The target is a MoaD/ThiS family protein from a Nitrospinota bacterium.

Target sequence: MRIILLPKGEEQEFSGRRRVAEVLKALDILPETVLVVKDNTLVTADEMVEADAVLRIIPVISGGHSGEMYQVS

Starting nanobody, numbered sequentially along its chain: QVQLQESGGGLVQPGGSLRLSCAASGFTIDSYAIGWFRQAPGKEREFVAASIDLYDITNYADSVKGRFTISTDNAKNTVYLQMNSLNSGDTAVYYCAATLPSRIRNFGEGSFRYWGQGTQVTVSS

Structure prediction before any mutation:
């Protein structure tokens, strides 16, 4: 599978079918710091991805609200 | 103050179409994760569709793929859910929801901070 690290677009390769969490661990990426996208669909850390998958990893930055929690009413 | 207001619900025949709207105020929709959820009587609220415009991300529940389309109009700060080929299983209250992308772990309702009041969609013969 191909891993594209945005915004730089650096590529990494992994062999075989893997769980997204395993890919992030191998790259030293905390799951809560990124969005993982397969095609144009968000995938979660618990999902399996196939050996021919292309994943884009997008860093997320909490603008002005970092570390702040909110309540769901 | 963040607000979400749904509209476009109603009574529709099987095979019919509806378009739901979610007007947002207090934030710009292009940088948020915007989702549609639904709750049928006696059931848990379930994910329908979501988008994150900034990253060109769209997700659909398997039960609505190919029939429903989420879209946005950033000039109107509004998200739409186009619902086609409706059937009785689509009868529910539909909710618009929003959250920051940094809060997303999955498209479970617990990831979403802001919620609209809901709009009723009824599919009956």
């Amino acid at each position: 599978m191909r891993i594209i690290l945005l915004p730089k677009g650096e590529e990494q390769e992994f062999s075989g079918r893997r769980r997204v969490a395993e890919v992030l661990k191998a790259l030293d990426i905390l799951p809560e710091t990124v969005l993982v996208v397969k095609d144009n669909t968000l995938v979660t850390a618990d999902e399996m991805v196939e050996a021919d998958a292309v994943l884009r990893i997008i860093p997320v930055i909490s603008g002005g609200h970092s570390g702040e929690m909110y309540q769901v009413s | 103050q963040v607000q979400l207001q749904e509209s476009g619900g109603g009574l529709v025949q099987p095979g019919g179409s509806l378009r739901l709207s979610c007007a947002a105020s207090g934030f710009t929709i292009d940088s948020y994760a915007i989702g549609w959820f639904r709750q049928a009587p006696g059931k848990e609220r379930e994910f329908v569709a979501a988008s994150i415009d900034l990253y060109d991300i769209t997700n659909y529940a398997d039960s609505v793929k190919g029939r429903f389309t989420i879209s946005t109009d950033n000039a109107k700060n509004t998200v739409y859910l186009q619902m086609n080929s409706l059937n009785s299983g689509d009868t529910a209250v539909y909710y618009c929801a929003a959250t920051l992308p940094s809060r997303i772990r999955n498209f479970g309702e617990g990831s979403f901070r802001y919620w609209g009041q809901g709009t009723q969609v009824t599919v009956s013969s």

All structures and binding effects described here come from computation, not from measurement.

## Trial 1: positions 99, 102 and 105

What happens when the binder's CDR3 loop takes Thr99 to Arg, Ser102 to Gly and Arg105 to Gln?

Predicted binding is far weaker, so the starting design remains the incumbent, the best design so far. Originally Ser102 rests against target Val60 and Arg105 against the helical target residue Glu32, while Thr99 has no lasting contact. The variant cannot be placed reliably on the target. Removing a positive charge beside a glutamate may contribute, as may the flexibility of glycine, but the three effects cannot be separated.

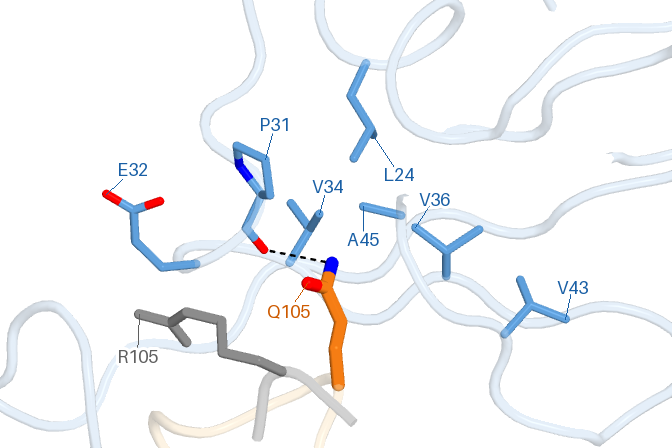
Binder Arg105 to Gln, with the old side chain in gray, the new one in orange and target residues, including Pro31, Glu32 and Val34, in blue. The close-ups each come from a single predicted structure, whose polar contacts are dashed; the description keeps to bonds found in a majority of the models.

## Trial 2: positions 57 and 113

How does the binder fare with Ile57 to Met in CDR2 and Arg113 to Thr in CDR3?

The pair is predicted to be strongly deleterious. In the incumbent, Ile57 lies against Val37 on a target strand, and Arg113 has no steady partner. No dependable complex emerges for the variant. Methionine is also hydrophobic, but it is longer and more flexible than isoleucine and may fit this spot poorly.

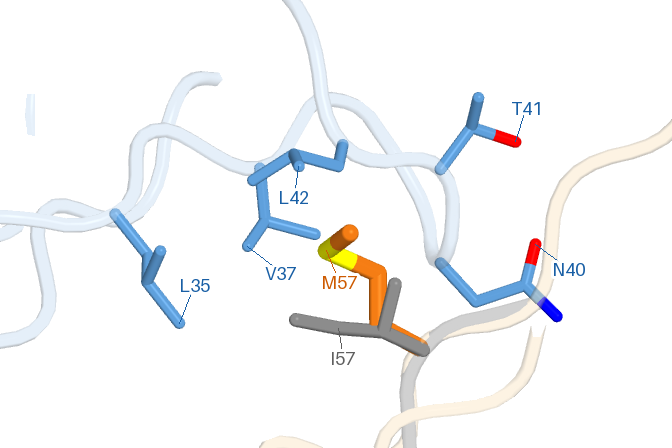
Binder Ile57 to Met, overlaid on the earlier pose near target Leu35, Val37 and Leu42.

## Trial 3: positions 59 and 104

What comes of two leucine substitutions in the binder, Asn59 to Leu and Ile104 to Leu?

The variant is inferior by the score, and its position on the target is uncertain. The incumbent's Asn59 sits against target Thr41 and Leu42 and forms a hydrogen bond to the Leu42 backbone, whereas Ile104 only grazes target Leu35 and Leu42. A leucine side chain cannot make that bond, a plausible reason for the loss.

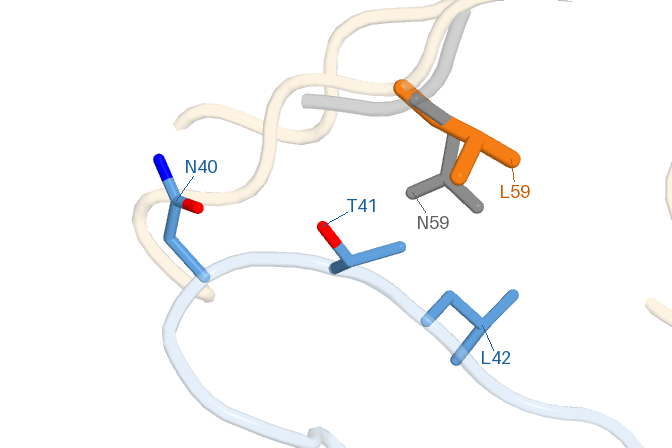
Binder Asn59 to Leu, overlaid on the earlier pose beside target Asn40, Thr41 and Leu42.

## Trial 4: positions 54 and 57

What do Leu54 to Lys and Ile57 to Val do in the binder's CDR2?

They are expected to enhance affinity, and both pass into the new incumbent. Val57 keeps the contact with target Val37 using a side chain that is one carbon smaller but still branched at the beta carbon. Binder position 54 has no steady contact before or after. Valine may fit more comfortably, or lysine may suit an exposed site, but neither substitution is tested alone.

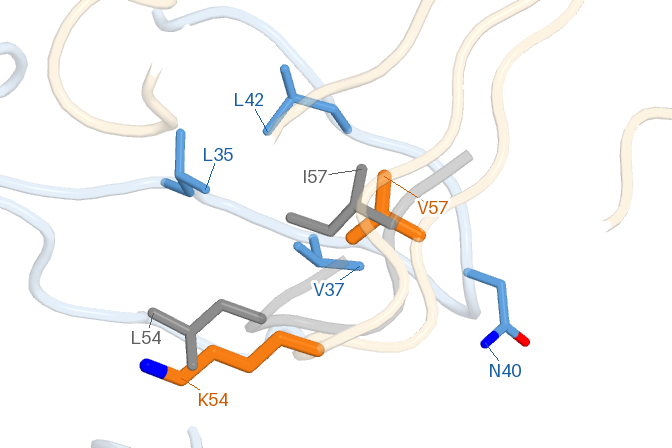
Binder Ile57 to Val and Leu54 to Lys, with target Leu35, Val37, Asn40 and Leu42.

## Trial 5: positions 101 and 102

How does the binder respond to Pro101 to Leu together with Ser102 to Asp?

The change is computed to be unfavorable. Leu101 brushes target Leu35 and Val60 as proline does, but Asp102 only skims target Val60 and Ile61, where serine sits firmly against Val60. The binder shifts, and its Tyr55 loses contact with target Leu35. A carboxylate is probably a poor match for this nonpolar patch, and losing proline may also loosen the loop.

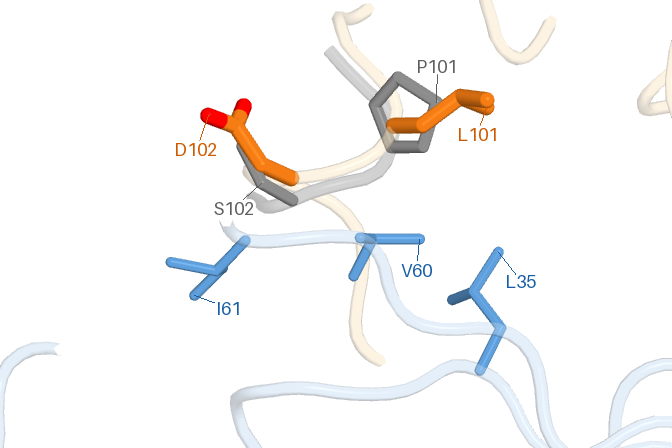
Binder Ser102 to Asp and Pro101 to Leu, near target Leu35, Val60 and Ile61.

## Trial 6: positions 59 and 102

What if the binder combines Asn59 to Leu with Ser102 to Gln?

Predicted binding is much weaker, with no trustworthy arrangement of the two proteins. Leucine again removes the amide that bonds to the backbone of target Leu42, and glutamine puts a longer polar chain where serine meets target Val60. Both designs containing Leu59 lose ground, which suggests that the asparagine matters, although each has a second substitution.

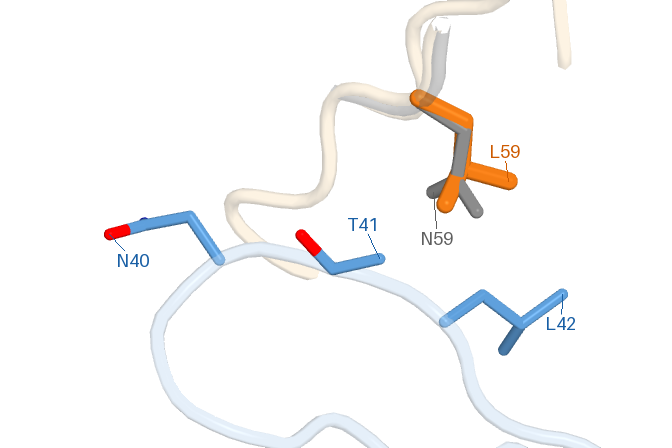
Binder Asn59 to Leu, superimposed on the earlier pose with target Asn40, Thr41 and Leu42.

## Trial 7: positions 102 and 113

What is the effect of Ser102 to Met and Arg113 to Asn in the binder's CDR3?

Together they are expected to reduce affinity. Met102 keeps the contact with target Val60 and reaches target Ile61 as well, while Asn113 gives up the arginine's glancing contact with target Tyr70. The binder also moves, perhaps to accommodate the larger side chain. Extra hydrophobic contact at one position does not guarantee a better interface overall.

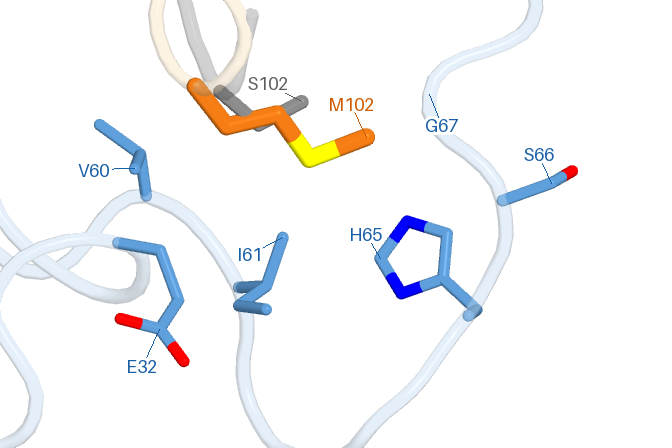
Binder Ser102 to Met near target Val60 and Ile61, with the old binder laid onto the new pose.

## Trial 8: positions 55 and 57

Where do Tyr55 to Phe and Val57 to Pro leave the binder?

It is far inferior by the score and has no reliable binding position. The incumbent's Tyr55 lies against target Leu35 and Ile58 and bonds through its backbone to target Arg56, while Val57 meets target Val37. Phenylalanine retains the aromatic ring. Proline, however, restricts the backbone and removes its amide hydrogen in a stretch that makes backbone bonds to the target. That makes proline the likelier cause, though the missing hydroxyl could matter too.

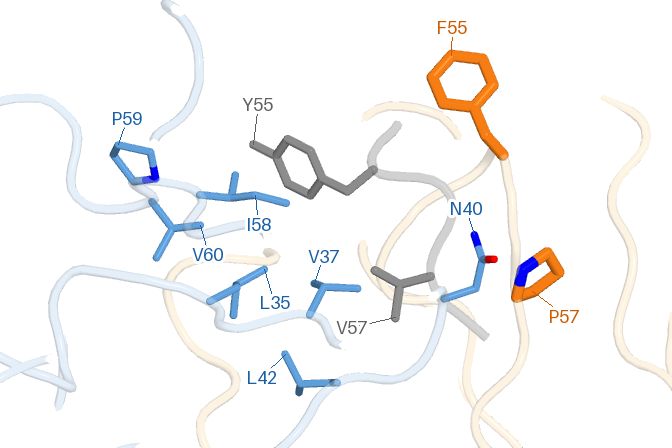
Binder Tyr55 to Phe and Val57 to Pro, overlaid on the earlier pose near target Leu35, Val37 and Ile58.

## Trial 9: positions 58 and 113

What follows from Thr58 to Ile and Arg113 to Asp in the binder?

The combination is predicted to be deleterious. Ile58 preserves the backbone-to-backbone hydrogen bond with target Asn40, but nearby binder Asp56 loses a hydrogen bond to that same residue. Asp113 also lacks the arginine's faint contact with target Tyr70. A residue that binds through its backbone may therefore still influence its neighbors through its side chain.

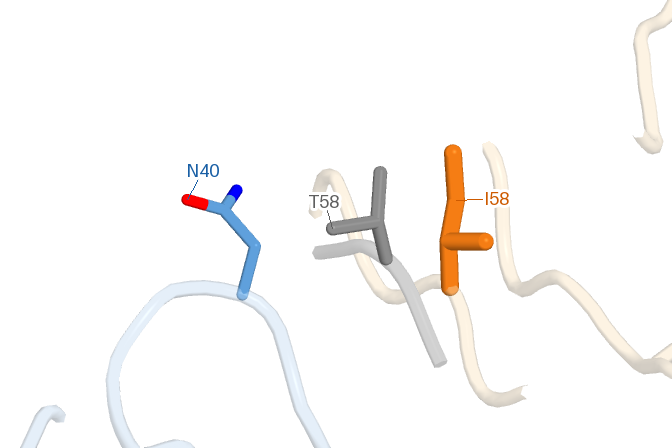
Binder Thr58 to Ile beside target Asn40.

## Trial 10: positions 55, 101 and 105

How do three charged replacements, Tyr55 to Lys, Pro101 to Asp and Arg105 to Asp, affect the binder?

They are computed to be highly unfavorable, and the complex is left undefined. Lysine removes the ring that covers target Leu35 and Ile58, and Asp101 brings charge to a site that lightly touches target Leu35 and Val60. The incumbent's Arg105 lies along target Glu32 and bonds to its backbone, so aspartate there could replace attraction with repulsion.

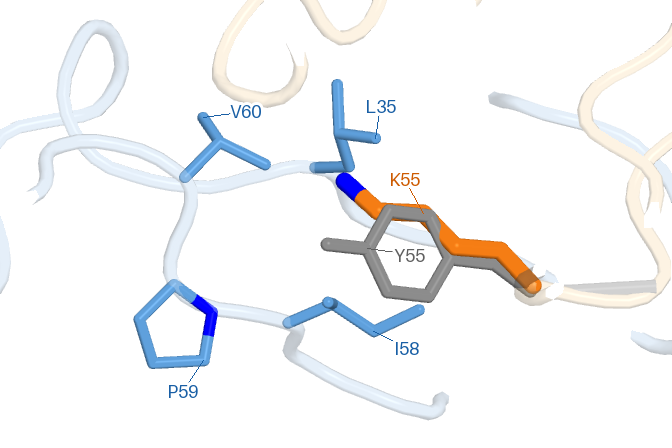
Binder Tyr55 to Lys, overlaid on the earlier pose with target Leu35, Ile58, Pro59 and Val60.

## Trial 11: positions 58 and 105

What happens with two new tyrosines in the binder, Thr58 to Tyr and Arg105 to Tyr?

These are expected to reduce affinity sharply. The incumbent's Thr58 bonds to the backbone of target Asn40 and its Arg105 engages target Glu32, but the variant's placement is too doubtful to show what survives. Tyrosine can donate a hydrogen bond, yet it lacks arginine's charge and flexibility, and a ring at position 58 might crowd CDR2.

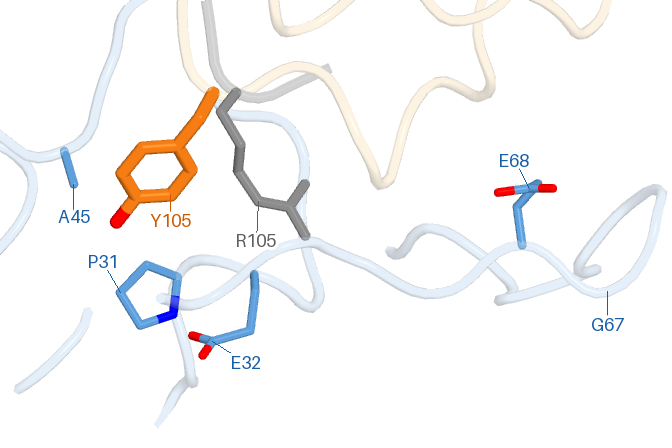
Binder Arg105 to Tyr, with target Pro31, Glu32, Ala45, Gly67 and Glu68.

## Trial 12: positions 31, 104 and 106

What results when the binder takes Ser31 to Thr in CDR1, plus Ile104 to Val and Asn106 to Gly in CDR3?

Predicted binding is stronger, and the design with all three becomes the incumbent. Val104 rests on target Leu35, as Ile104 does in the preceding incumbent. Gly106 lightly touches target Leu42 and Thr44, where asparagine has no steady contact, and binder position 31 stays out of the interface. Smaller side chains may let CDR3 settle closer, although no single substitution can be credited.

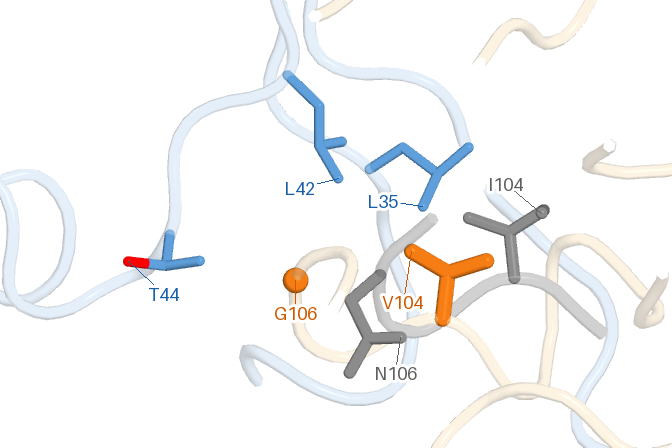
Binder Ile104 to Val and Asn106 to Gly, near target Leu35, Leu42 and Thr44.

## Trial 13: positions 55, 105 and 107

How does a binder with Tyr55 to Glu, Arg105 to Ser and Phe107 to Asn compare?

By the score it is greatly inferior, and no convincing complex forms in the model. Three contacts are at stake: Tyr55 with target Leu35 and Ile58, Arg105 with target Glu32, and Phe107 with target Leu42. Replacing both aromatic rings with smaller polar groups probably strips away much of the cover for the target's hydrophobic surface.

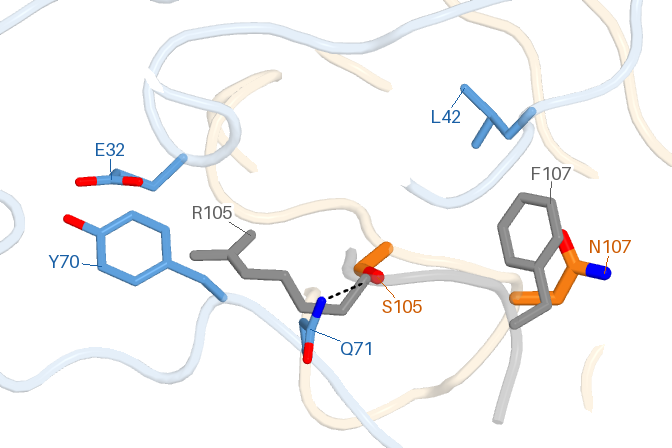
Binder Arg105 to Ser and Phe107 to Asn, with target Glu32, Leu42, Tyr70 and Gln71.

## Trial 14: positions 56 and 57

What do the adjacent substitutions Asp56 to Asn and Val57 to Leu do to the binder?

They are predicted to be severely deleterious, leaving its position unresolved. The incumbent's Asp56 bonds to target Asn40 through both backbone and side chain, and Val57 nestles against target Val37 and Leu42. Asparagine removes a charge and exchanges an acceptor for a donor, while leucine adds bulk and moves the branch outward. Either could upset a close fit.

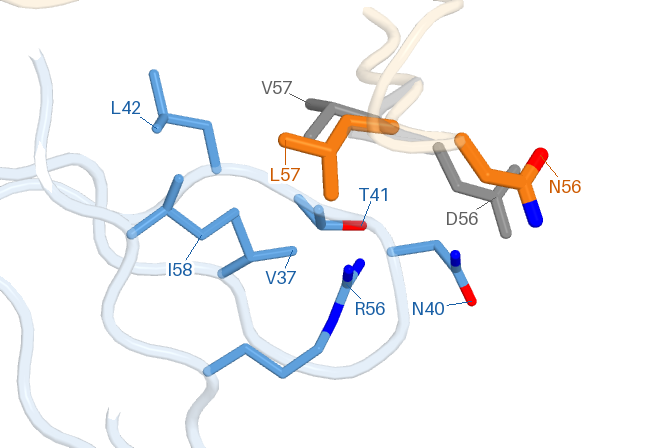
Binder Val57 to Leu and Asp56 to Asn, overlaid on the earlier pose near target Val37, Asn40, Leu42 and Arg56.

## Trial 15: positions 101 and 105

What if the binder's CDR3 carries Pro101 to Arg and Arg105 to Met?

Predicted binding becomes far weaker, and the new contacts cannot be assigned with confidence. Methionine offers a long chain but no charge to target Glu32. Arg101 replaces a compact ring at the edge of target Leu35 and Val60. The loop's net charge is unchanged, which suggests that charge placement or loop shape matters more than the total.

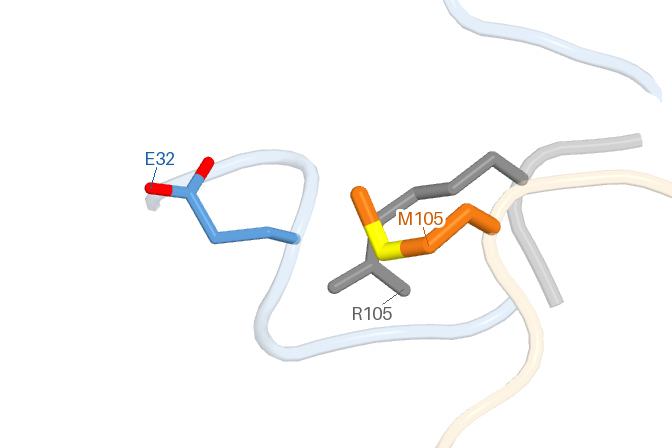
Binder Arg105 to Met, overlaid on the earlier pose beside target Glu32.

## Trial 16: positions 52, 57 and 102

What comes of shortening three binder side chains, with Ile52 to Val, Val57 to Ala and Ser102 to Gly?

The set is computed to be very unfavorable and yields no credible docking. In the incumbent, Ile52 just reaches target Leu35, Val57 contacts target Val37 and Leu42, and Ser102 meets target Val60. Trimming all three may leave gaps. Alanine joins methionine, proline and leucine at position 57 in appearing only in losing designs, consistent with a preference for beta branching.

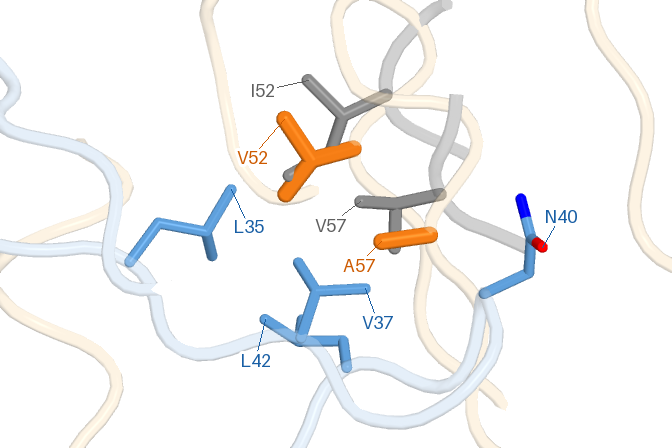
Binder Val57 to Ala and Ile52 to Val, with target Leu35, Val37, Asn40 and Leu42.

## Trial 17: positions 31, 102 and 106

How does the binder fare with Ser102 to His alongside two reversions, Thr31 to Ser and Gly106 to Asn?

This variant is inferior by the score. His102 still contacts target Val60, Asn106 brushes target Thr44 but not Leu42, and Ser31 has no lasting partner. The binder shifts, and its Val104 comes away from target Leu35. Added bulk at position 102 or 106 may displace the loop.

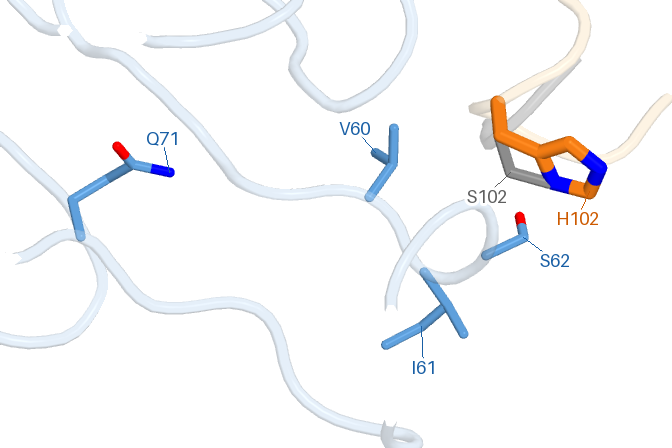
Binder Ser102 to His, near target Val60, Ile61, Ser62 and Gln71.

## Trial 18: positions 56 and 107

What is the result of pairing Asp56 to Asn with Phe107 to Ser in the binder?

The pair is expected to reduce affinity greatly, and the model settles on no clear binding mode. Serine is too small and polar to replace the ring against target Leu42, while asparagine may alter the hydrogen bonding to target Asn40. Both positions have changed in earlier losing designs, but never alone, so their shares remain unknown.

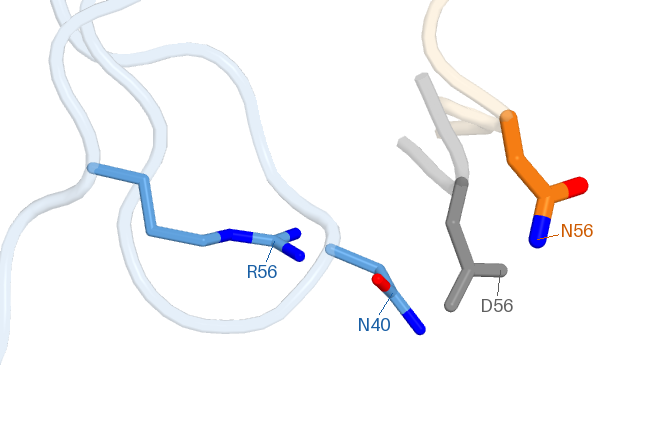
Binder Asp56 to Asn, with target Asn40 and Arg56.

## Trial 19: positions 34 and 111

What happens with Ile34 to Met in the binder's CDR1 and Ser111 to Glu in its CDR3?

The substitutions are predicted to be beneficial, and both enter the incumbent. Neither position holds a steady contact with the target before or after, so the contacts do not explain the gain. An indirect effect on loop shape or charge is possible.

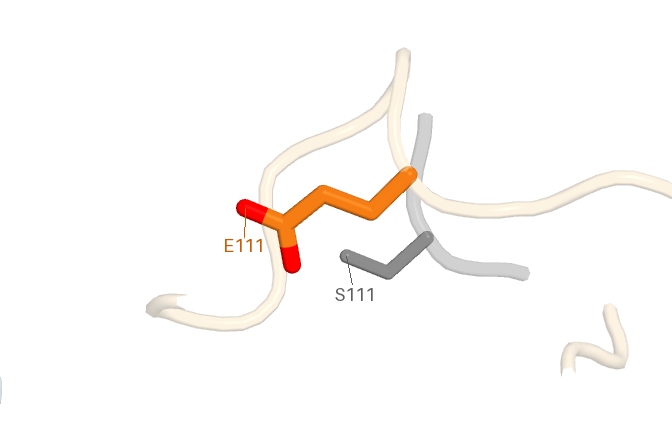
Binder Ser111 to Glu, with no target residue close enough to be drawn.

## The resulting design

The design from trial 19 is the overall best. It is far superior to the start by the score, and its interface is predicted with moderate confidence. It carries Leu54 to Lys and Ile57 to Val from trial 4; Ser31 to Thr, Ile104 to Val and Asn106 to Gly from trial 12; and Ile34 to Met and Ser111 to Glu from trial 19.

Final sequence: QVQLQESGGGLVQPGGSLRLSCAASGFTIDTYAMGWFRQAPGKEREFVAASIDKYDVTNYADSVKGRFTISTDNAKNTVYLQMNSLNSGDTAVYYCAATLPSRVRGFGEGEFRYWGQGTQVTVSS

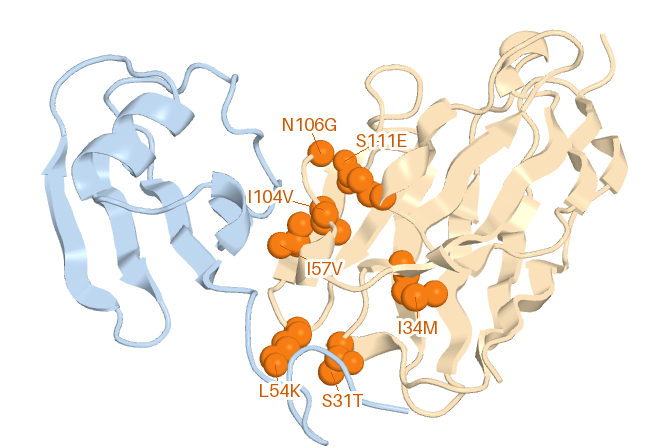
The whole final complex, with the target in pale blue, the binder in pale orange and side chains that differ from the start as orange spheres.

## What does this target want from a binder?

In CDR2, the predictions favor hydrophobic contact with the target's strands and hydrogen bonds to the adjoining loop. Binder Tyr55 covers target Leu35 and Ile58, and a compact, beta-branched Val57 fits target Val37. Binder Asp56 and the backbone of Thr58 bond to target Asn40, while the amide of binder Asn59 reaches the backbone of target Leu42.

In CDR3, they favor a small serine at 102 against target Val60, a compact aliphatic residue at 104 against target Leu35, arginine at 105 beside target Glu32, and an aromatic ring at 107 on target Leu42. Glycine at 106 may help the loop fit.

Because every trial combines substitutions, these preferences are inferences. The predictions argue against charged or polar replacements for the aromatic residues, proline or a different side-chain shape at 57, extra bulk at 58 or 102, and loss of Asp56, Asn59 or Arg105. They favor keeping those contacts intact while making modest adjustments around them.